Scientist: How does a nanobody grip a site where acidic side chains, which are costly to strip of water, lie among aromatic and aliphatic ones? The target is a DUF4240 domain-containing protein from Weeksellaceae.

Target sequence: MMERKIFKDVLWETIEDYTMLLHLLPCIYNDINEKYDNNLEVAKKILLFYLENDYVSFFYENWKNPLNYIEIPKDKALKLLVETSSWENLDKDDLWVTASATKKGEHLYYSGEIMDENFKIPELFV

Starting nanobody: EVQLVESGGGLVQAGGSLRLSCVASGITFKKALRAWYRQPPGNERDWVATIKLGYTFYADSVKGRFTVSRDNAKNTLYLQMNSLEPEDTATYYCWDRKQDIWGQGTLVTVSS

Colleague: It has to accommodate the target's E16, D17 and E61 while covering Y18, W63, P66, L67 and Y69. Numbering runs sequentially along each chain, without an antibody scheme. Every structure and effect here is a model's prediction, plausible but untested by measurement.

Scientist: What happens with F to L at position 29, in the binder's CDR1?

Colleague: Predicted binding is improved. Phenylalanine lies against the target's W12 and E16, while leucine keeps only E16. The contacts don't explain the gain, but this candidate becomes the parent sequence.

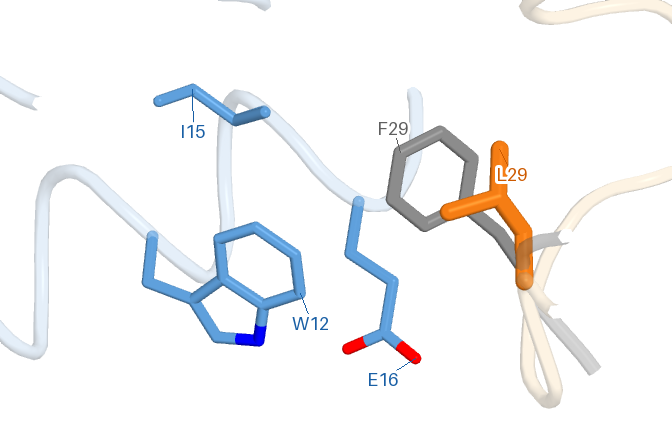
F to L at binder position 29 near target W12, I15 and E16, with the old side chain gray, the new orange and the target blue. The close-ups each come from a single predicted structure, whose polar contacts are dashed; the discussion ignores those that don't recur across predictions.

Scientist: And L to R at position 33 in CDR1, with R to Y at position 97 in CDR3?

Colleague: Together they are predicted to weaken binding greatly. In the parent, L33 covers the target's W63 and P66, and R97 forms a salt bridge with its E61. The candidate has no reliable bound structure, and neither replacement can be singled out.

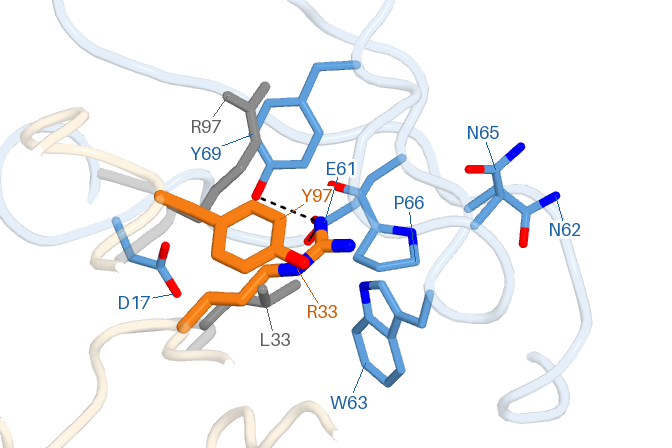
L to R at position 33 and R to Y at position 97, near target E61, W63 and P66.

Scientist: What about Y to R at position 55 in CDR2, with R to M at position 97?

Colleague: This pair is predicted to strengthen binding, and both carry forward. R55 rests on the target's W63, as tyrosine does. M97 gives up the salt bridge but lies against the target's Y18, E61 and Y69. A flexible, uncharged chain may suit those aromatic neighbors, though the credit is shared.

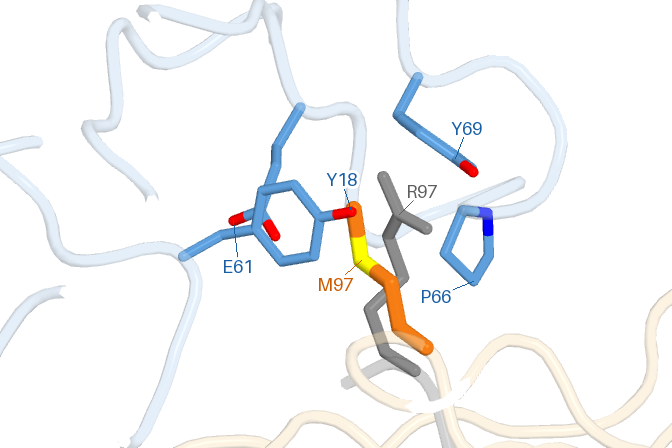
R to M at position 97, near target Y18, E61 and Y69.

Scientist: Suppose we take F to V at position 57 in CDR2, and M to R at position 97?

Colleague: Predicted binding is reduced. Arginine regains the salt bridge to the target's E61, but the smaller valine no longer reaches its D93. The binder's framework Y37 also loses hydrogen bonds to the target's N65 and L67 backbone. Either replacement could be responsible.

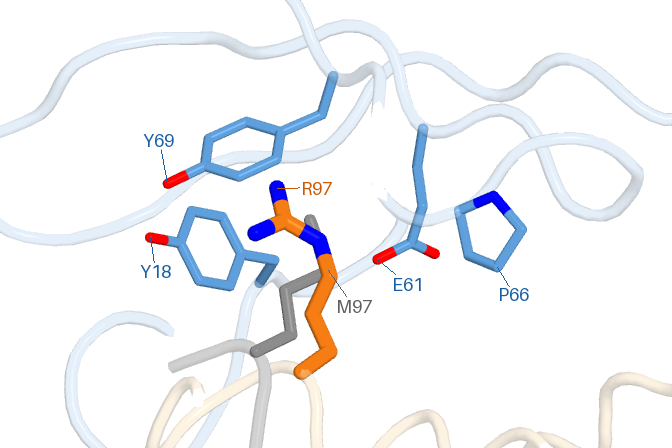
M to R at position 97, beside target Y18, E61 and Y69.

Scientist: And M to I at position 97 alone?

Colleague: Predicted binding is sharply reduced. Isoleucine keeps the target's Y69 but loses Y18 and E61. Being nonpolar is evidently insufficient; the shorter, branched chain probably lacks methionine's reach.

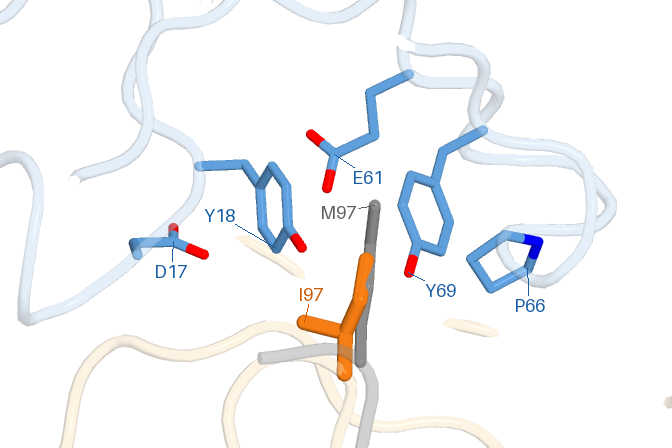
M to I at position 97, with target Y18, E61 and Y69.

Scientist: How about A to S at position 32 in CDR1, with Q to Y at position 99 in CDR3?

Colleague: Predicted binding is improved, making this the parent sequence. Position 32 only grazes the target's E16 and D17 either way, and position 99 makes no lasting contact. The effect looks indirect: the binder's R34 takes over the salt bridge to D17 from its K52 and meets the target's P66, while the binder's L33 withdraws. Which replacement drives this is unclear.

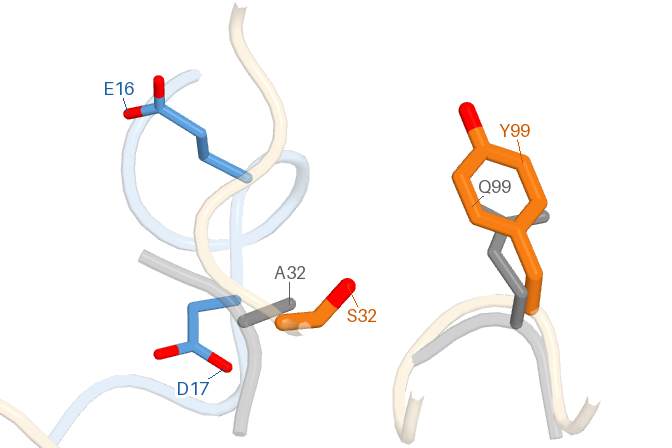
A to S at position 32 and Q to Y at position 99, shown with target E16 and D17.

Scientist: What does R to H at position 34 in CDR1 do?

Colleague: It is predicted to weaken binding substantially. Histidine, shorter and mostly neutral, holds neither the target's D17 nor P66. The binder's K52 pairs with D17 again, apparently without making up the loss.

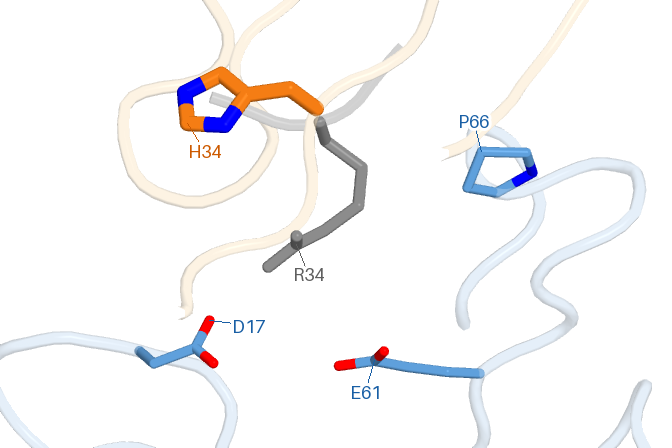
R to H at position 34, near target D17, E61 and P66.

Scientist: And W to F at position 95 in CDR3?

Colleague: Predicted binding is much reduced. Tryptophan spans the target's P66, L67 and Y69, whereas phenylalanine reaches only L67. The binder's R34 and W47 also lose P66, suggesting that the larger ring supports packing across this loop.

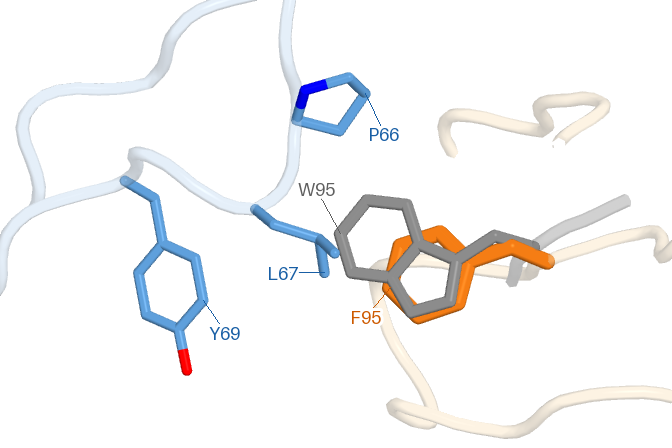
W to F at position 95, against target P66, L67 and Y69.

Scientist: What about M to R at position 97 by itself, in this parent sequence?

Colleague: That is predicted to weaken binding markedly. Arginine keeps the target's Y18 and Y69 and pairs with E61, but the binder's R34 loses D17 and P66. Another positive charge may compete with R34 and K52 around these acids. Here methionine is clearly preferred.

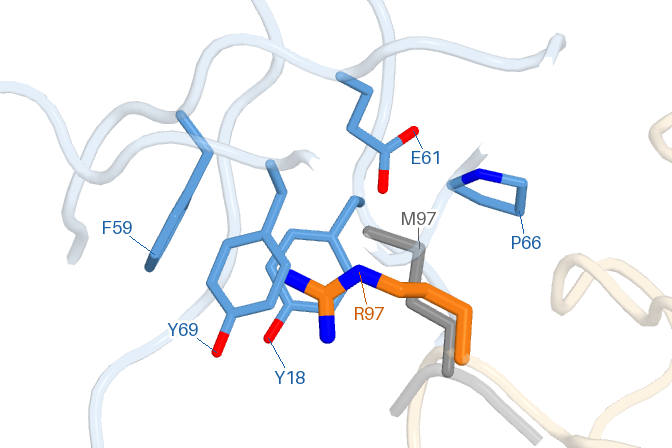
M to R at position 97, among target Y18, F59, E61 and Y69.

Scientist: And R to I at position 55 together with M to R at position 97?

Colleague: Again, predicted binding is greatly reduced. Isoleucine still touches the target's W63 but cannot make arginine's hydrogen bond to the D91 backbone. The binder's R34 again disengages. Since R97 alone is so costly, isoleucine's share is uncertain.

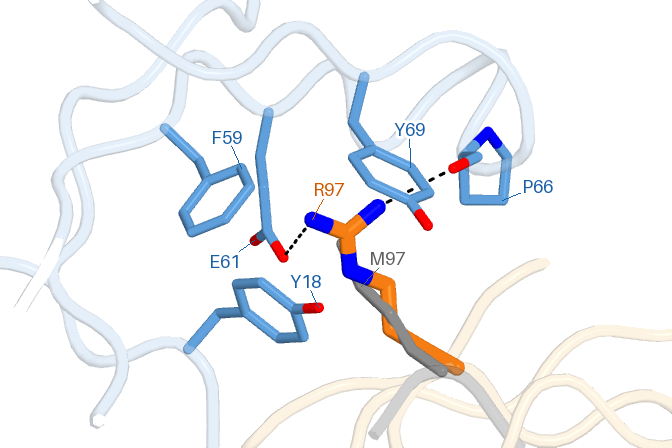
M to R at position 97, with target Y18, E61 and Y69 nearby.

Scientist: What follows from L to P at position 29, with T to G at position 50 in CDR2?

Colleague: Predicted binding is severely reduced, and no dependable complex emerges. L29 only brushes the target's E16, but T50 hydrogen-bonds to the W63 backbone and sits against W63 and P66. Glycine removes that side chain, and proline could distort CDR1; either might matter.

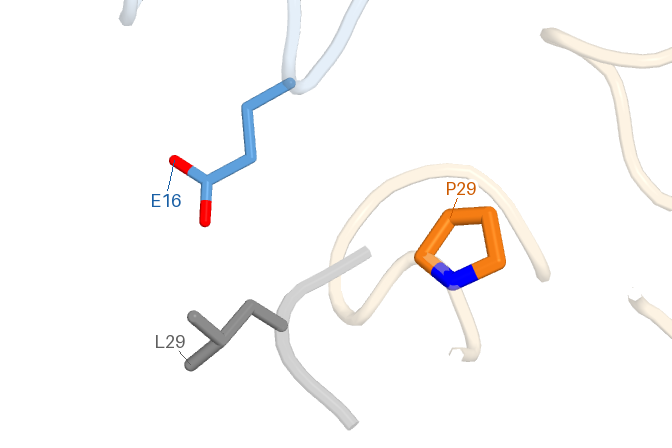
L to P at position 29 near target E16, with the variant laid onto the parent's pose.

Scientist: And R to I at position 55, with K to Q at position 98 in CDR3?

Colleague: They are predicted to weaken binding considerably. Neither new residue keeps a stable contact. In the parent, K98 hydrogen-bonds to the target's S100 and the backbone of T14 and I15. Backbone oxygens near a helix end suit a positive amine, which glutamine lacks, although the loss at position 55 may contribute too.

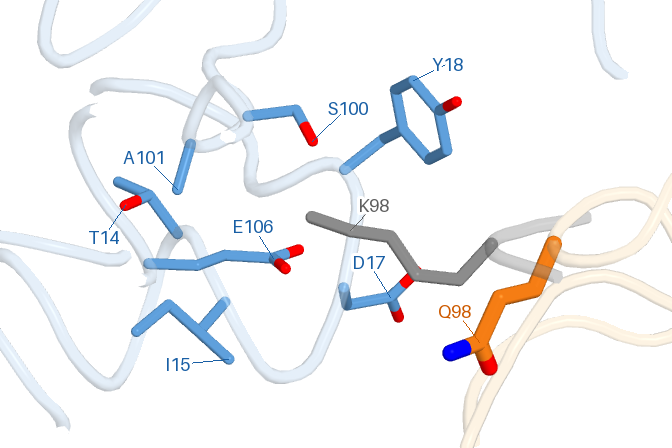
K to Q at position 98, near target T14, I15, D17, Y18 and S100.

Scientist: How does S to G at position 32 fare with R to Y at position 55?

Colleague: Predicted binding is strongly reduced. Glycine's backbone gains a hydrogen bond to the target's D17, and tyrosine keeps W63. However, the bond to the target's D91 disappears, and the binder's R34 releases D17 and P66. The two effects cannot be separated.

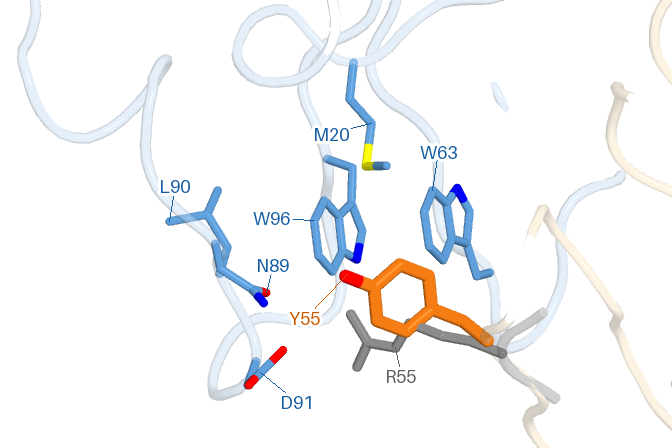
R to Y at position 55, near target W63, L90 and D91.

Scientist: What about M to W at position 97?

Colleague: It is predicted to weaken binding drastically, leaving no trustworthy bound arrangement. The rigid double ring is probably too bulky for methionine's place among the target's Y18, E61 and Y69.

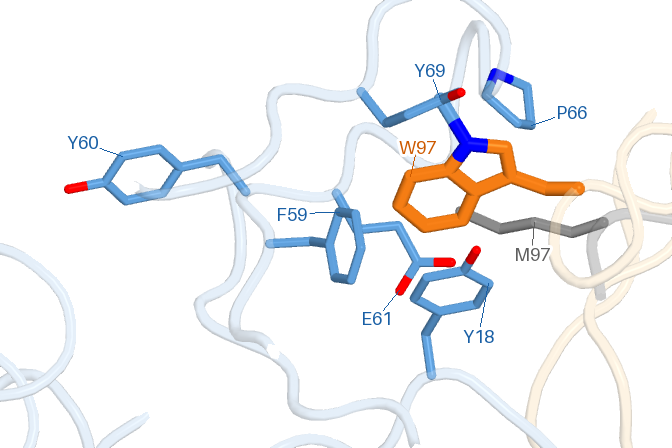
M to W at position 97, among target Y18, E61, P66 and Y69.

Scientist: And L to I at position 29, with S to L at position 32?

Colleague: Predicted binding is heavily reduced. I29 loses its faint contact with the target's E16, and L32 grazes E16 but no longer D17. The binder's R55 also leaves the target's W63. Such marginal local contacts explain little; a change in CDR1 shape is possible.

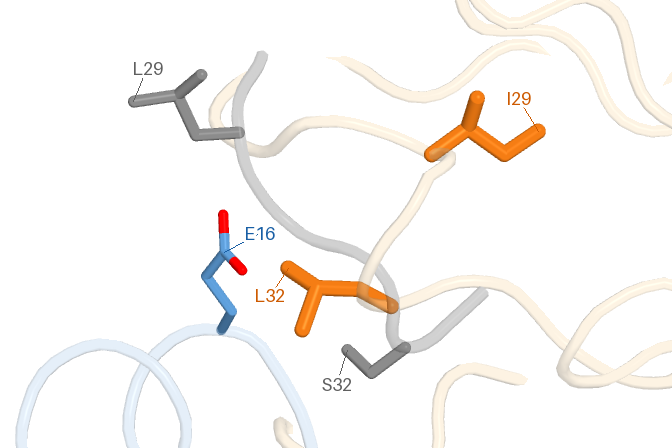
L to I at position 29 and S to L at position 32 near target E16, with the old binder laid onto the new pose.

Scientist: What of R to M at position 34, with K to Y at position 52 in CDR2?

Colleague: The pair is predicted to weaken binding greatly, with no convincing docked structure. It removes the positive charges that pair with the target's D17 and E61, plausibly leaving those acids poorly compensated.

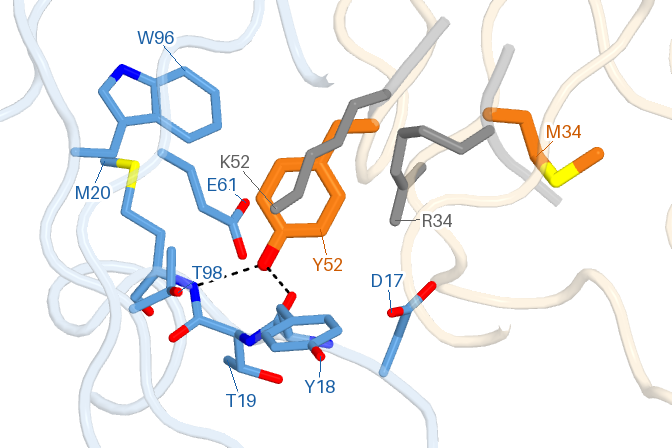
R to M at position 34 and K to Y at position 52, near target D17, Y18 and E61.

Scientist: And K to L at position 52 alone?

Colleague: Predicted binding is sharply reduced, again without a reliable complex. Lysine lies along the target's W63, pairs with E61 and hydrogen-bonds to the Y18 backbone. Leucine offers only carbon surface, so the charged tip probably matters.

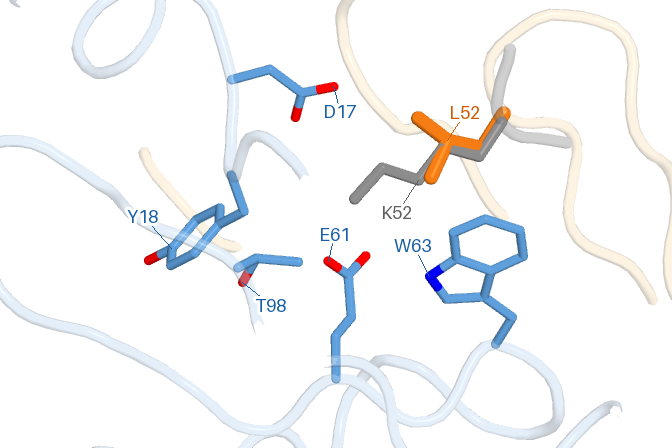
K to L at position 52 near target Y18, E61 and W63, with the variant laid onto the parent's pose.

Scientist: Which design comes out best overall?

Colleague: The one carrying L29, S32, R55, M97 and Y99. Its predicted binding is much improved over the start, with moderate confidence in the interface.

Final nanobody: EVQLVESGGGLVQAGGSLRLSCVASGITLKKSLRAWYRQPPGNERDWVATIKLGRTFYADSVKGRFTVSRDNAKNTLYLQMNSLEPEDTATYYCWDMKYDIWGQGTLVTVSS

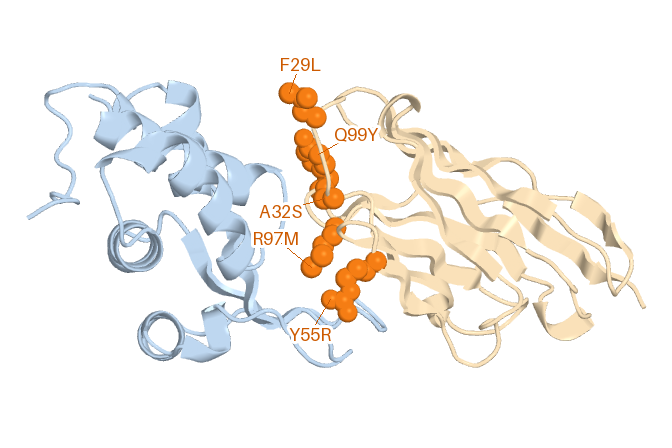
The final complex, with the target pale blue, the binder pale orange and side chains differing from the start as orange spheres.

Scientist: So what does this target want from a binder?

Colleague: The predictions favor long, positive side chains in particular places: binder R34 at target D17, K52 at E61 and, less cleanly tested, K98 at the T14 and I15 backbone and R55 at W63 and D91. They favor tryptophan at binder position 95 across the target's P66, L67 and Y69, and flexible, uncharged methionine at 97. The binder's Y37, W47, T50 and F57 complete the grip on the loop from W63 to L67, and small S32 is worth retaining. They disfavor removing the charge at 34 or 52, shrinking the ring at 95, and putting isoleucine, tryptophan or arginine at 97, even though arginine offers a salt bridge.